# Swapping side chains on a nanobody against a HicA toxin

Our starting design is a 119-residue nanobody with no clear seat on its target, a bacterial HicA family toxin from a type II toxin-antitoxin system. Nothing here has been made or measured; structures and outcomes alike are computed.

The target sequence is MTSVEKLFDRFLNCPSGLRYVEIERVLIYVGFQKILAKGSHVKFKHCNLKSDLIIPVHGNDCKSFYKIYVAKIVKKLMYEKSKK

The starting nanobody is QVQLVESGGGLVQAGGSLRLSCAASGSVSDIIIMGWYRQAPGKQRELVAAILTNGLTNYADSVKGRFTISRDNAKNTVYLQMNSLKPGDTAVYYCNLNDLSGLRLATYWGQGTQVTVSS

Modelled complex:
């Protein structure tokens, strides 16, 4: 299992245990594109989502609240892609 | 479509309490997050509190310990219990939610309810 695959498994099982940089790596792995990195907010776009994903980041981390929120969106995205 | 209706605002003396309610109606699919924002005259809208489906909460530092957010998932309703109110809490309070229906992430806002805290 590759390091990014191990990271993705951790993200799915316990997103609050990841640092922000690890969350970002997962988002890029699943197809998000980082668009804005100014101030305390980071914006991500995905071709399968109509609205952008916005994560408040302070210092080099974000609150577990947003890690869990992001994980719910990614899980839903994976579920919808697996359907016809 | 989802429609949000806030209630419970009003005029209260400093040190008093208010309880805000916001009910989501319409075609509710997958409400991931609900929350409360506020906007005082001439100021930017700011987050007050937010809550996920599983009950995890996030509070602005300025209200921590005084305000409590909760949600009733069966009624698609979010509440904000506001204790120890200060004149600086005077603002229009807006209910907000993000609904994820299929691959469409949609944000809905209420019309707002006025909270006025007098000294």
């Amino acid at each position: 299992m590759t390091s990014v695959e191990k990271l993705f498994d951790r993200f799915l099982n316990c997103p609050s245990g990841l640092r922000y940089v690890e969350i970002e790596r997962v988002l890029i792995y699943v197809g998000f594109q980082k668009i804005l990195a100014k101030g305390s907010h980071v914006k991500f776009k995905h071709c399968n989502l109509k609205s952008d994903l916005i994560i408040p980041v302070h210092g080099n981390d974000c609150k577990s609240f947003y890690k869990i929120y992001v994980a719910k969106i990614v899980k839903k995205l994976m579920y919808e892609k697996s359907k016809k | 479509q989802v429609q949000l209706v806030e209630s419970g605002g009003g005029l209260v003396q400093a040190g008093g309490s208010l309880r805000l309610s916001c009910a989501a109606s319409g075609s509710v699919s997958d409400i991931i997050i609900m929350g409360w924002y506020r906007q005082a005259p001439g100021k930017q809208r700011e987050l007050v509190a937010a809550i996920l489906t599983n009950g995890l909460t996030n509070y602005a530092d300025s209200v921590k310990g005084r305000f409590t957010i909760s949600r009733d998932n069966a009624k698609n309703t979010v509440y904000l219990q506001m204790n120890s109110l200060k004149p600086g809490d005077t603002a229009v309070y807006y209910c907000n939610l993000n609904d994820l229906s299929g691959l469409r992430l949609a944000t809905y806002w209420g019309q707002g309810t006025q909270v006025t805290v007098s000294s």

Numbering runs sequentially along each chain, with no antibody scheme.

## N98->Q

Is N98->Q, in the binder's CDR3, worth keeping? Yes, predicted binding improves greatly. The nanobody now settles into place, with Q98 lying against the target's helical Y69 and hydrogen bonding to it. Glutamine's extra carbon probably gives the amide the reach it needs. This mutant becomes the best design so far.

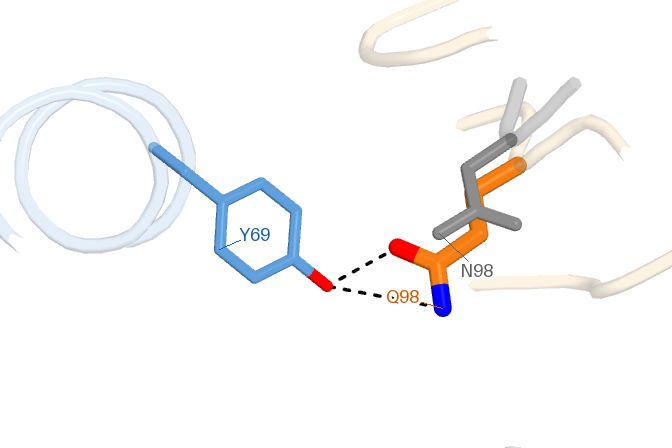
N98->Q beside target Y69, with the old side chain gray, the new one orange and the target blue. Throughout, dashed lines are the polar contacts of just the one model drawn; the text goes by what most predictions agree on, which may be fewer bonds.

## L100->Q

Does L100->Q in CDR3 enhance binding? No, it reduces predicted binding. Leucine rests against target K76. Glutamine keeps that contact, touches I73 and hydrogen bonds to its backbone, while the binder's L105 and T107 gain contacts too. Those gains don't explain the decline, though partly burying a polar group may be costly. Leucine stays.

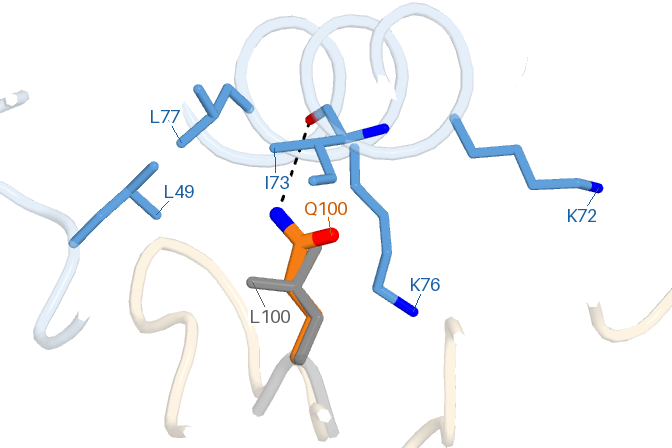
L100->Q with target L49, K72, I73, K76 and L77.

## I33->G and L103->I

How does pairing I33->G in CDR1 with L103->I in CDR3 compare with the best design so far? It falls far short in predicted affinity. I33 had touched target F65, and L103 had met N48, L77 and E80; now the placement is uncertain. One swap removes a side chain and the other moves a branch, and either could be responsible.

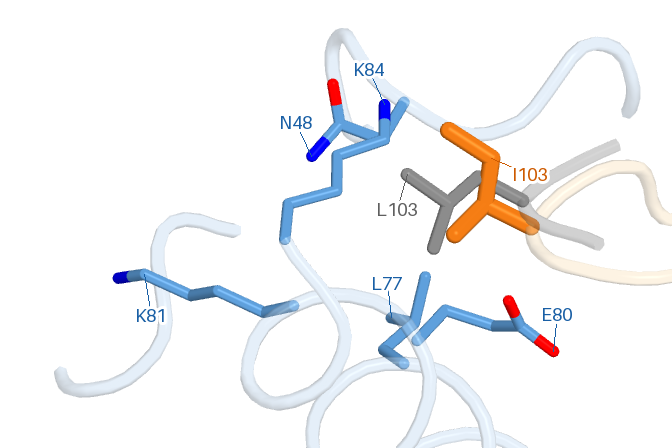
L103->I with target N48, L77, E80, K81 and K84.

## L100->P

Does L100->P make a stronger or weaker binder? Much weaker, by prediction. Leucine's contact with target K76 gives way to no dependable arrangement at all. Proline shortens the side chain and constrains the backbone, which may distort CDR3.

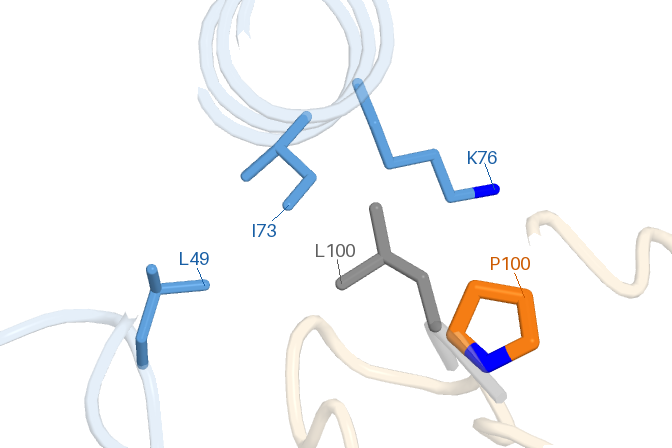
L100->P with target L49, I73 and K76.

## I32->Y

Is I32->Y in CDR1 deleterious? Yes, severely so in the model. Isoleucine sits against target Y69, whereas the tyrosine mutant finds no convincing fit. Its ring may be too bulky for the space beside the helix.

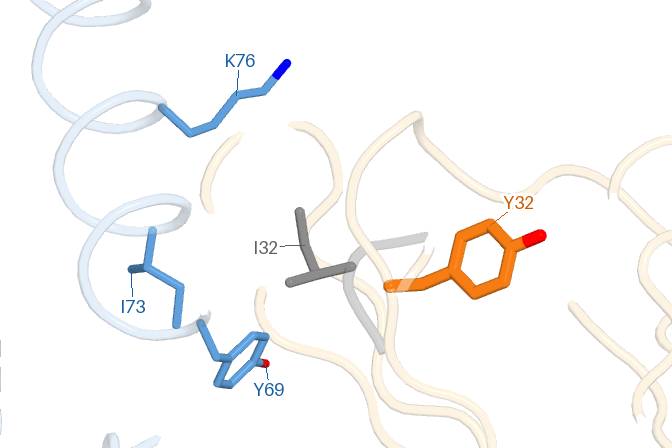
I32->Y with target Y69, I73 and K76.

## L56->V

Would L56->V in CDR2 hurt how the binder sticks? No, it is predicted to help. Both side chains touch the target's hydrophobic F65 and I68, so the contacts don't explain the gain, though compact valine may fit more comfortably. V56 joins Q98 in the best design so far.

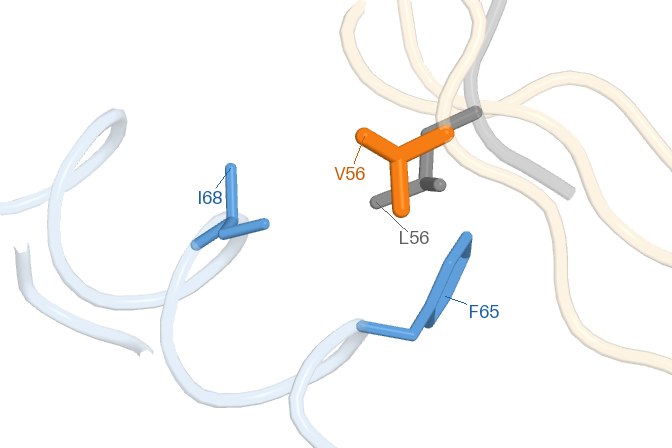
L56->V with target F65 and I68.

## Q98->N

With V56 in place, is Q98->N worth adopting? No, computed binding declines sharply. Glutamine's hydrogen bond to target Y69 disappears along with any reliable docking. Asparagine offers the same amide on a shorter arm, which again suggests that reach matters.

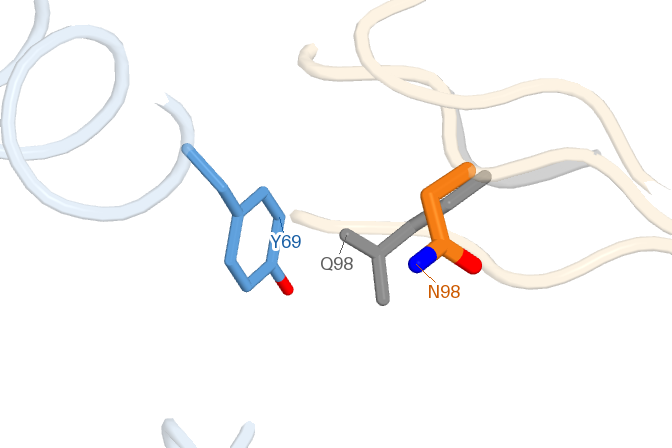
Q98->N beside target Y69.

## R104->K

Does R104->K in CDR3 improve binding? No, predicted binding is essentially unaltered. Arginine and lysine both lie against K50 in a target loop, so arginine's particular head group seems dispensable. The design keeps R104.

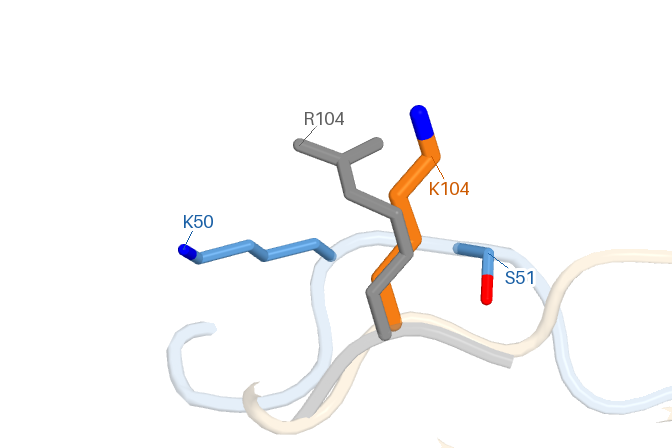
R104->K with target K50 and S51.

## I33->R

How does I33->R measure up to the best design so far? Its expected affinity is far lower. Isoleucine nestles against target F65 and Y69, while arginine leaves the complex unresolved. A long, charged side chain is probably hard to bury against these rings.

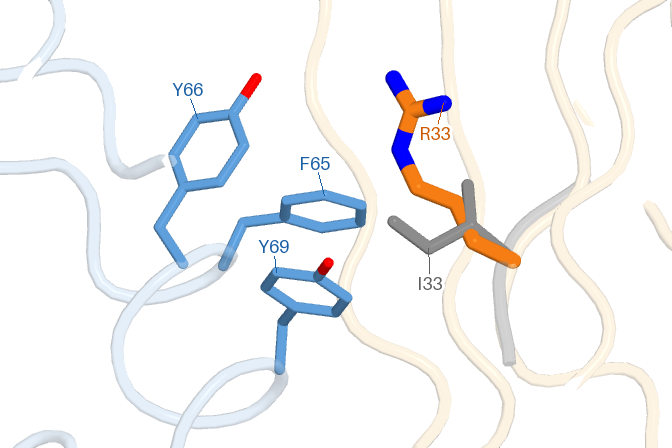
I33->R laid onto the earlier design's pose, with target F65, Y66 and Y69.

## L52->W

Would L52->W in CDR2 strengthen or weaken the binder? It is predicted to weaken it greatly. Leucine spans target F65, I68 and Y69, but with tryptophan no clear binding mode emerges. Both are hydrophobic, so size and shape are the likely problem.

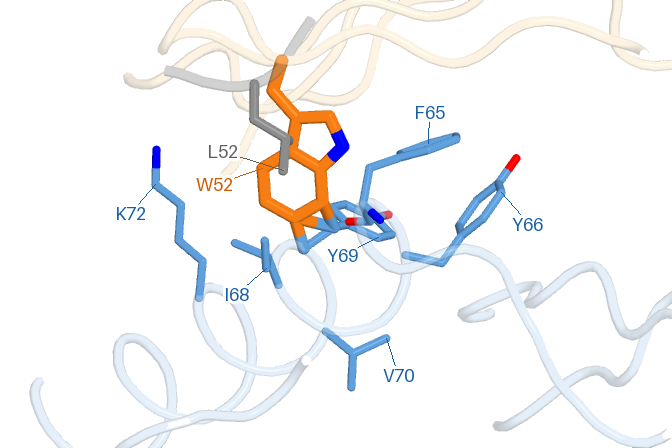
L52->W with target F65, Y66, I68, Y69, V70 and K72.

## L103->Y

Is L103->Y harmful to binding? No, it is neutral in the prediction. Leucine touches target L77 and E80 and makes a backbone-to-backbone hydrogen bond with K50. Tyrosine loses that bond but keeps L77 and E80, adds N48 and hydrogen bonds to the backbone of K81. The trade appears even, and L103 remains.

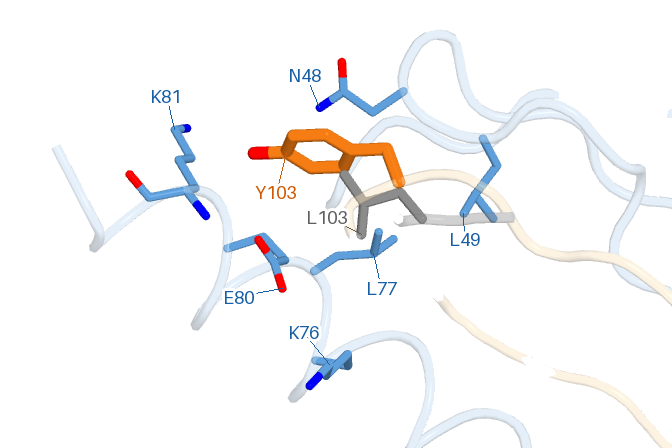
L103->Y with target N48, L49, K76, L77, E80 and K81.

## G102->D

Would G102->D in CDR3 loosen the binder's grip? No, the model says it should help. Glycine only grazes target K50, whereas D102 hydrogen bonds to it through the binder's backbone. Aspartate may steady the loop, and its charge could suit the nearby lysine, although no salt bridge appears. D102 is carried forward.

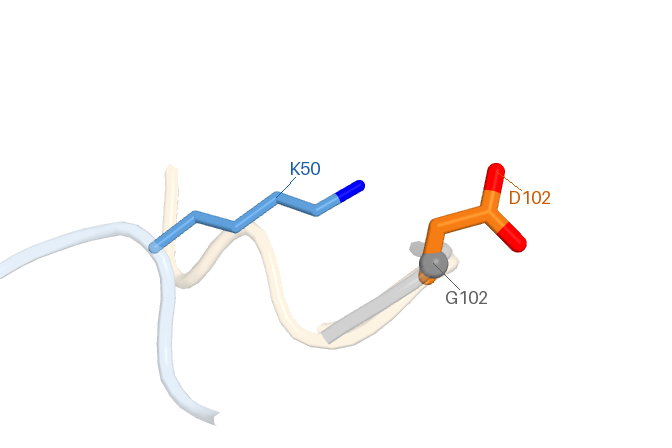
G102->D beside target K50.

## Q98->V

Is Q98->V a swap to keep? No, modelled binding drops steeply. Glutamine's contact with target Y69 is lost, and the nanobody has no settled position. Valine is short and its side chain cannot hydrogen bond, so this site seems to need length and perhaps polarity too.

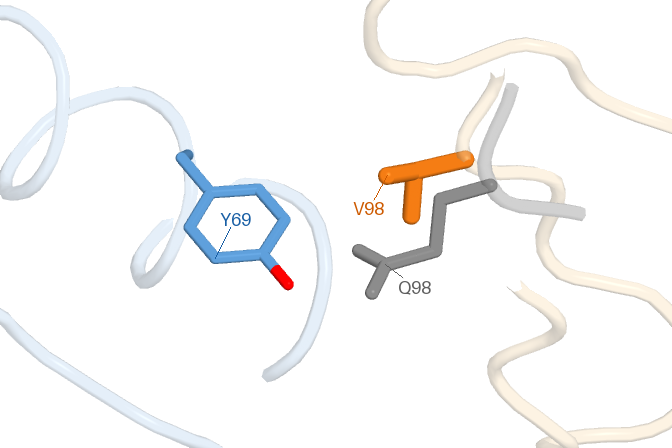
Q98->V beside target Y69.

## L52->K and L103->Y

Do L52->K and L103->Y together enhance binding? No, they greatly reduce predicted binding. L52 had covered target F65, I68 and Y69, and L103 had met N48, K50, K76, L77 and E80; the mutant cannot be placed reliably. Since Y103 alone was tolerated, suspicion falls on lysine's charge in a hydrophobic patch. That test preceded D102, however, so the blame is uncertain.

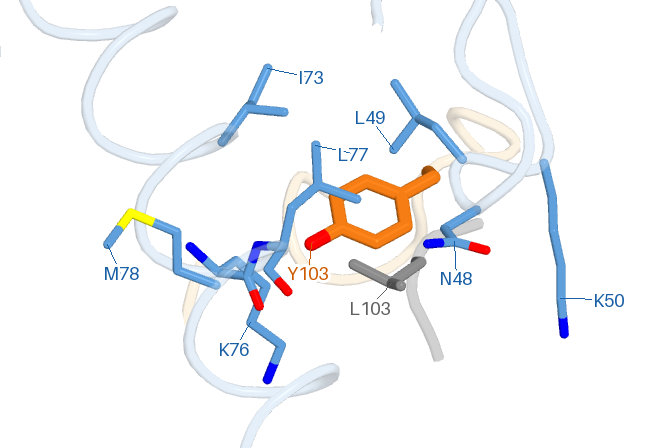
L103->Y laid onto the earlier design's pose, with target N48, L49, K50, I73, K76, L77 and M78.

## V56->R and D102->G

How do V56->R and D102->G together compare with the best design so far? They fall short in computed affinity. R56 still touches target I68 but loses F65, and G102 gives up the hydrogen bond to K50. Undoing the helpful aspartate could account for the decline, so arginine's share is unclear.

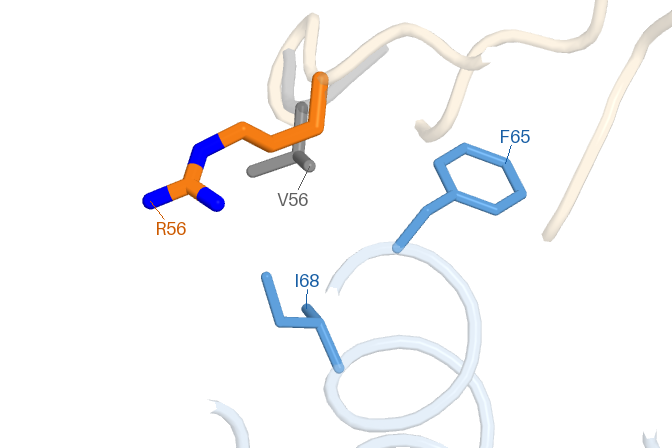
V56->R with target F65 and I68.

## I33->L and I51->V

Do I33->L in CDR1 and I51->V in CDR2 give a stronger or weaker binder? Stronger, by prediction. Position 33 still meets target F65 and Y69, and position 51 still only brushes F65. Elsewhere, the binder's K64 is no longer close to the target's K63, which may ease repulsion. Neither swap can be credited alone, and both enter the best design so far.

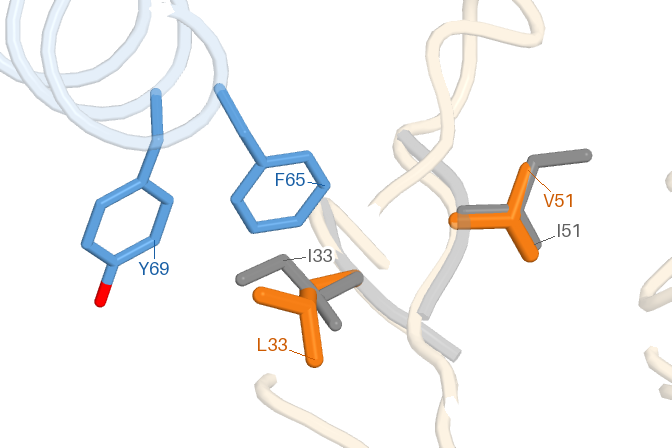
I33->L and I51->V with target F65 and Y69.

## Y59->F

Is Y59->F in CDR2 detrimental? No, its predicted effect is negligible. Tyrosine has only a glancing contact with target K63, while phenylalanine hydrogen bonds to it through the binder's backbone. The hydroxyl seems unimportant and the new bond brings no clear gain, so Y59 stays.

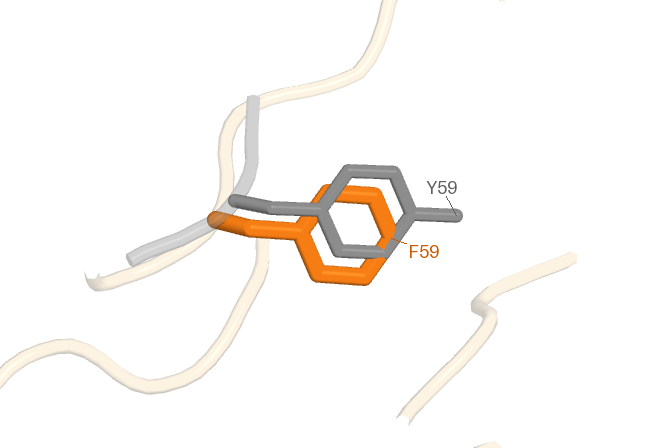
Y59->F, with no target residue close enough to draw.

## The resulting design

The overall best carries I33->L, I51->V, L56->V, N98->Q and G102->D. It has a well-defined modelled interface and is predicted to bind far better than the start.

Its sequence is QVQLVESGGGLVQAGGSLRLSCAASGSVSDIILMGWYRQAPGKQRELVAAVLTNGVTNYADSVKGRFTISRDNAKNTVYLQMNSLKPGDTAVYYCNLQDLSDLRLATYWGQGTQVTVSS

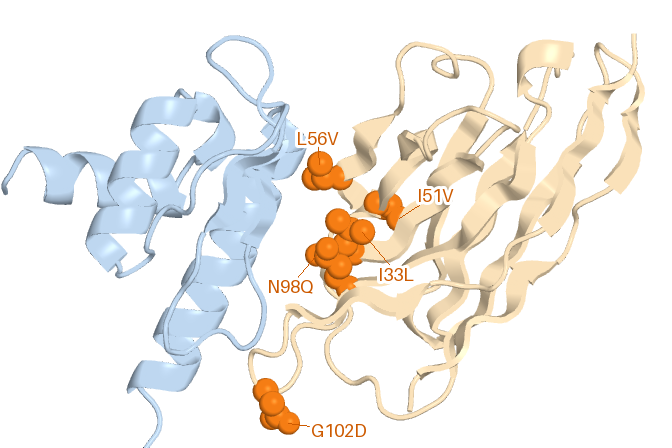
The whole complex, with the target pale blue, the binder pale orange and side chains that differ from the start as orange spheres.

## What this target wants

The predictions favor modestly sized hydrophobic side chains against the target's helical face. The binder's I32, L33, L52 and V56 together cover F65, I68, Y69, K72 and I73, while L100, L103 and L105 extend the cover to K76, L77, L49 and L53.

They also favor well-placed polar groups, above all glutamine at binder position 98, reaching target Y69. The binder's D30 forms a salt bridge with K76 and its N58 hydrogen bonds to K63, though neither was varied. The CDR3 backbone bonds to the target's K50 and S51. Aspartate is preferred to glycine at 102, even though its K50 contact does not persist in the final model.

Within the binder, the predictions tolerate tyrosine at 103, lysine at 104 and phenylalanine at 59. They argue against shorter side chains at 98, large rings at 32 or 52, glutamine or proline at 100, and positive charge at 33 and probably 52.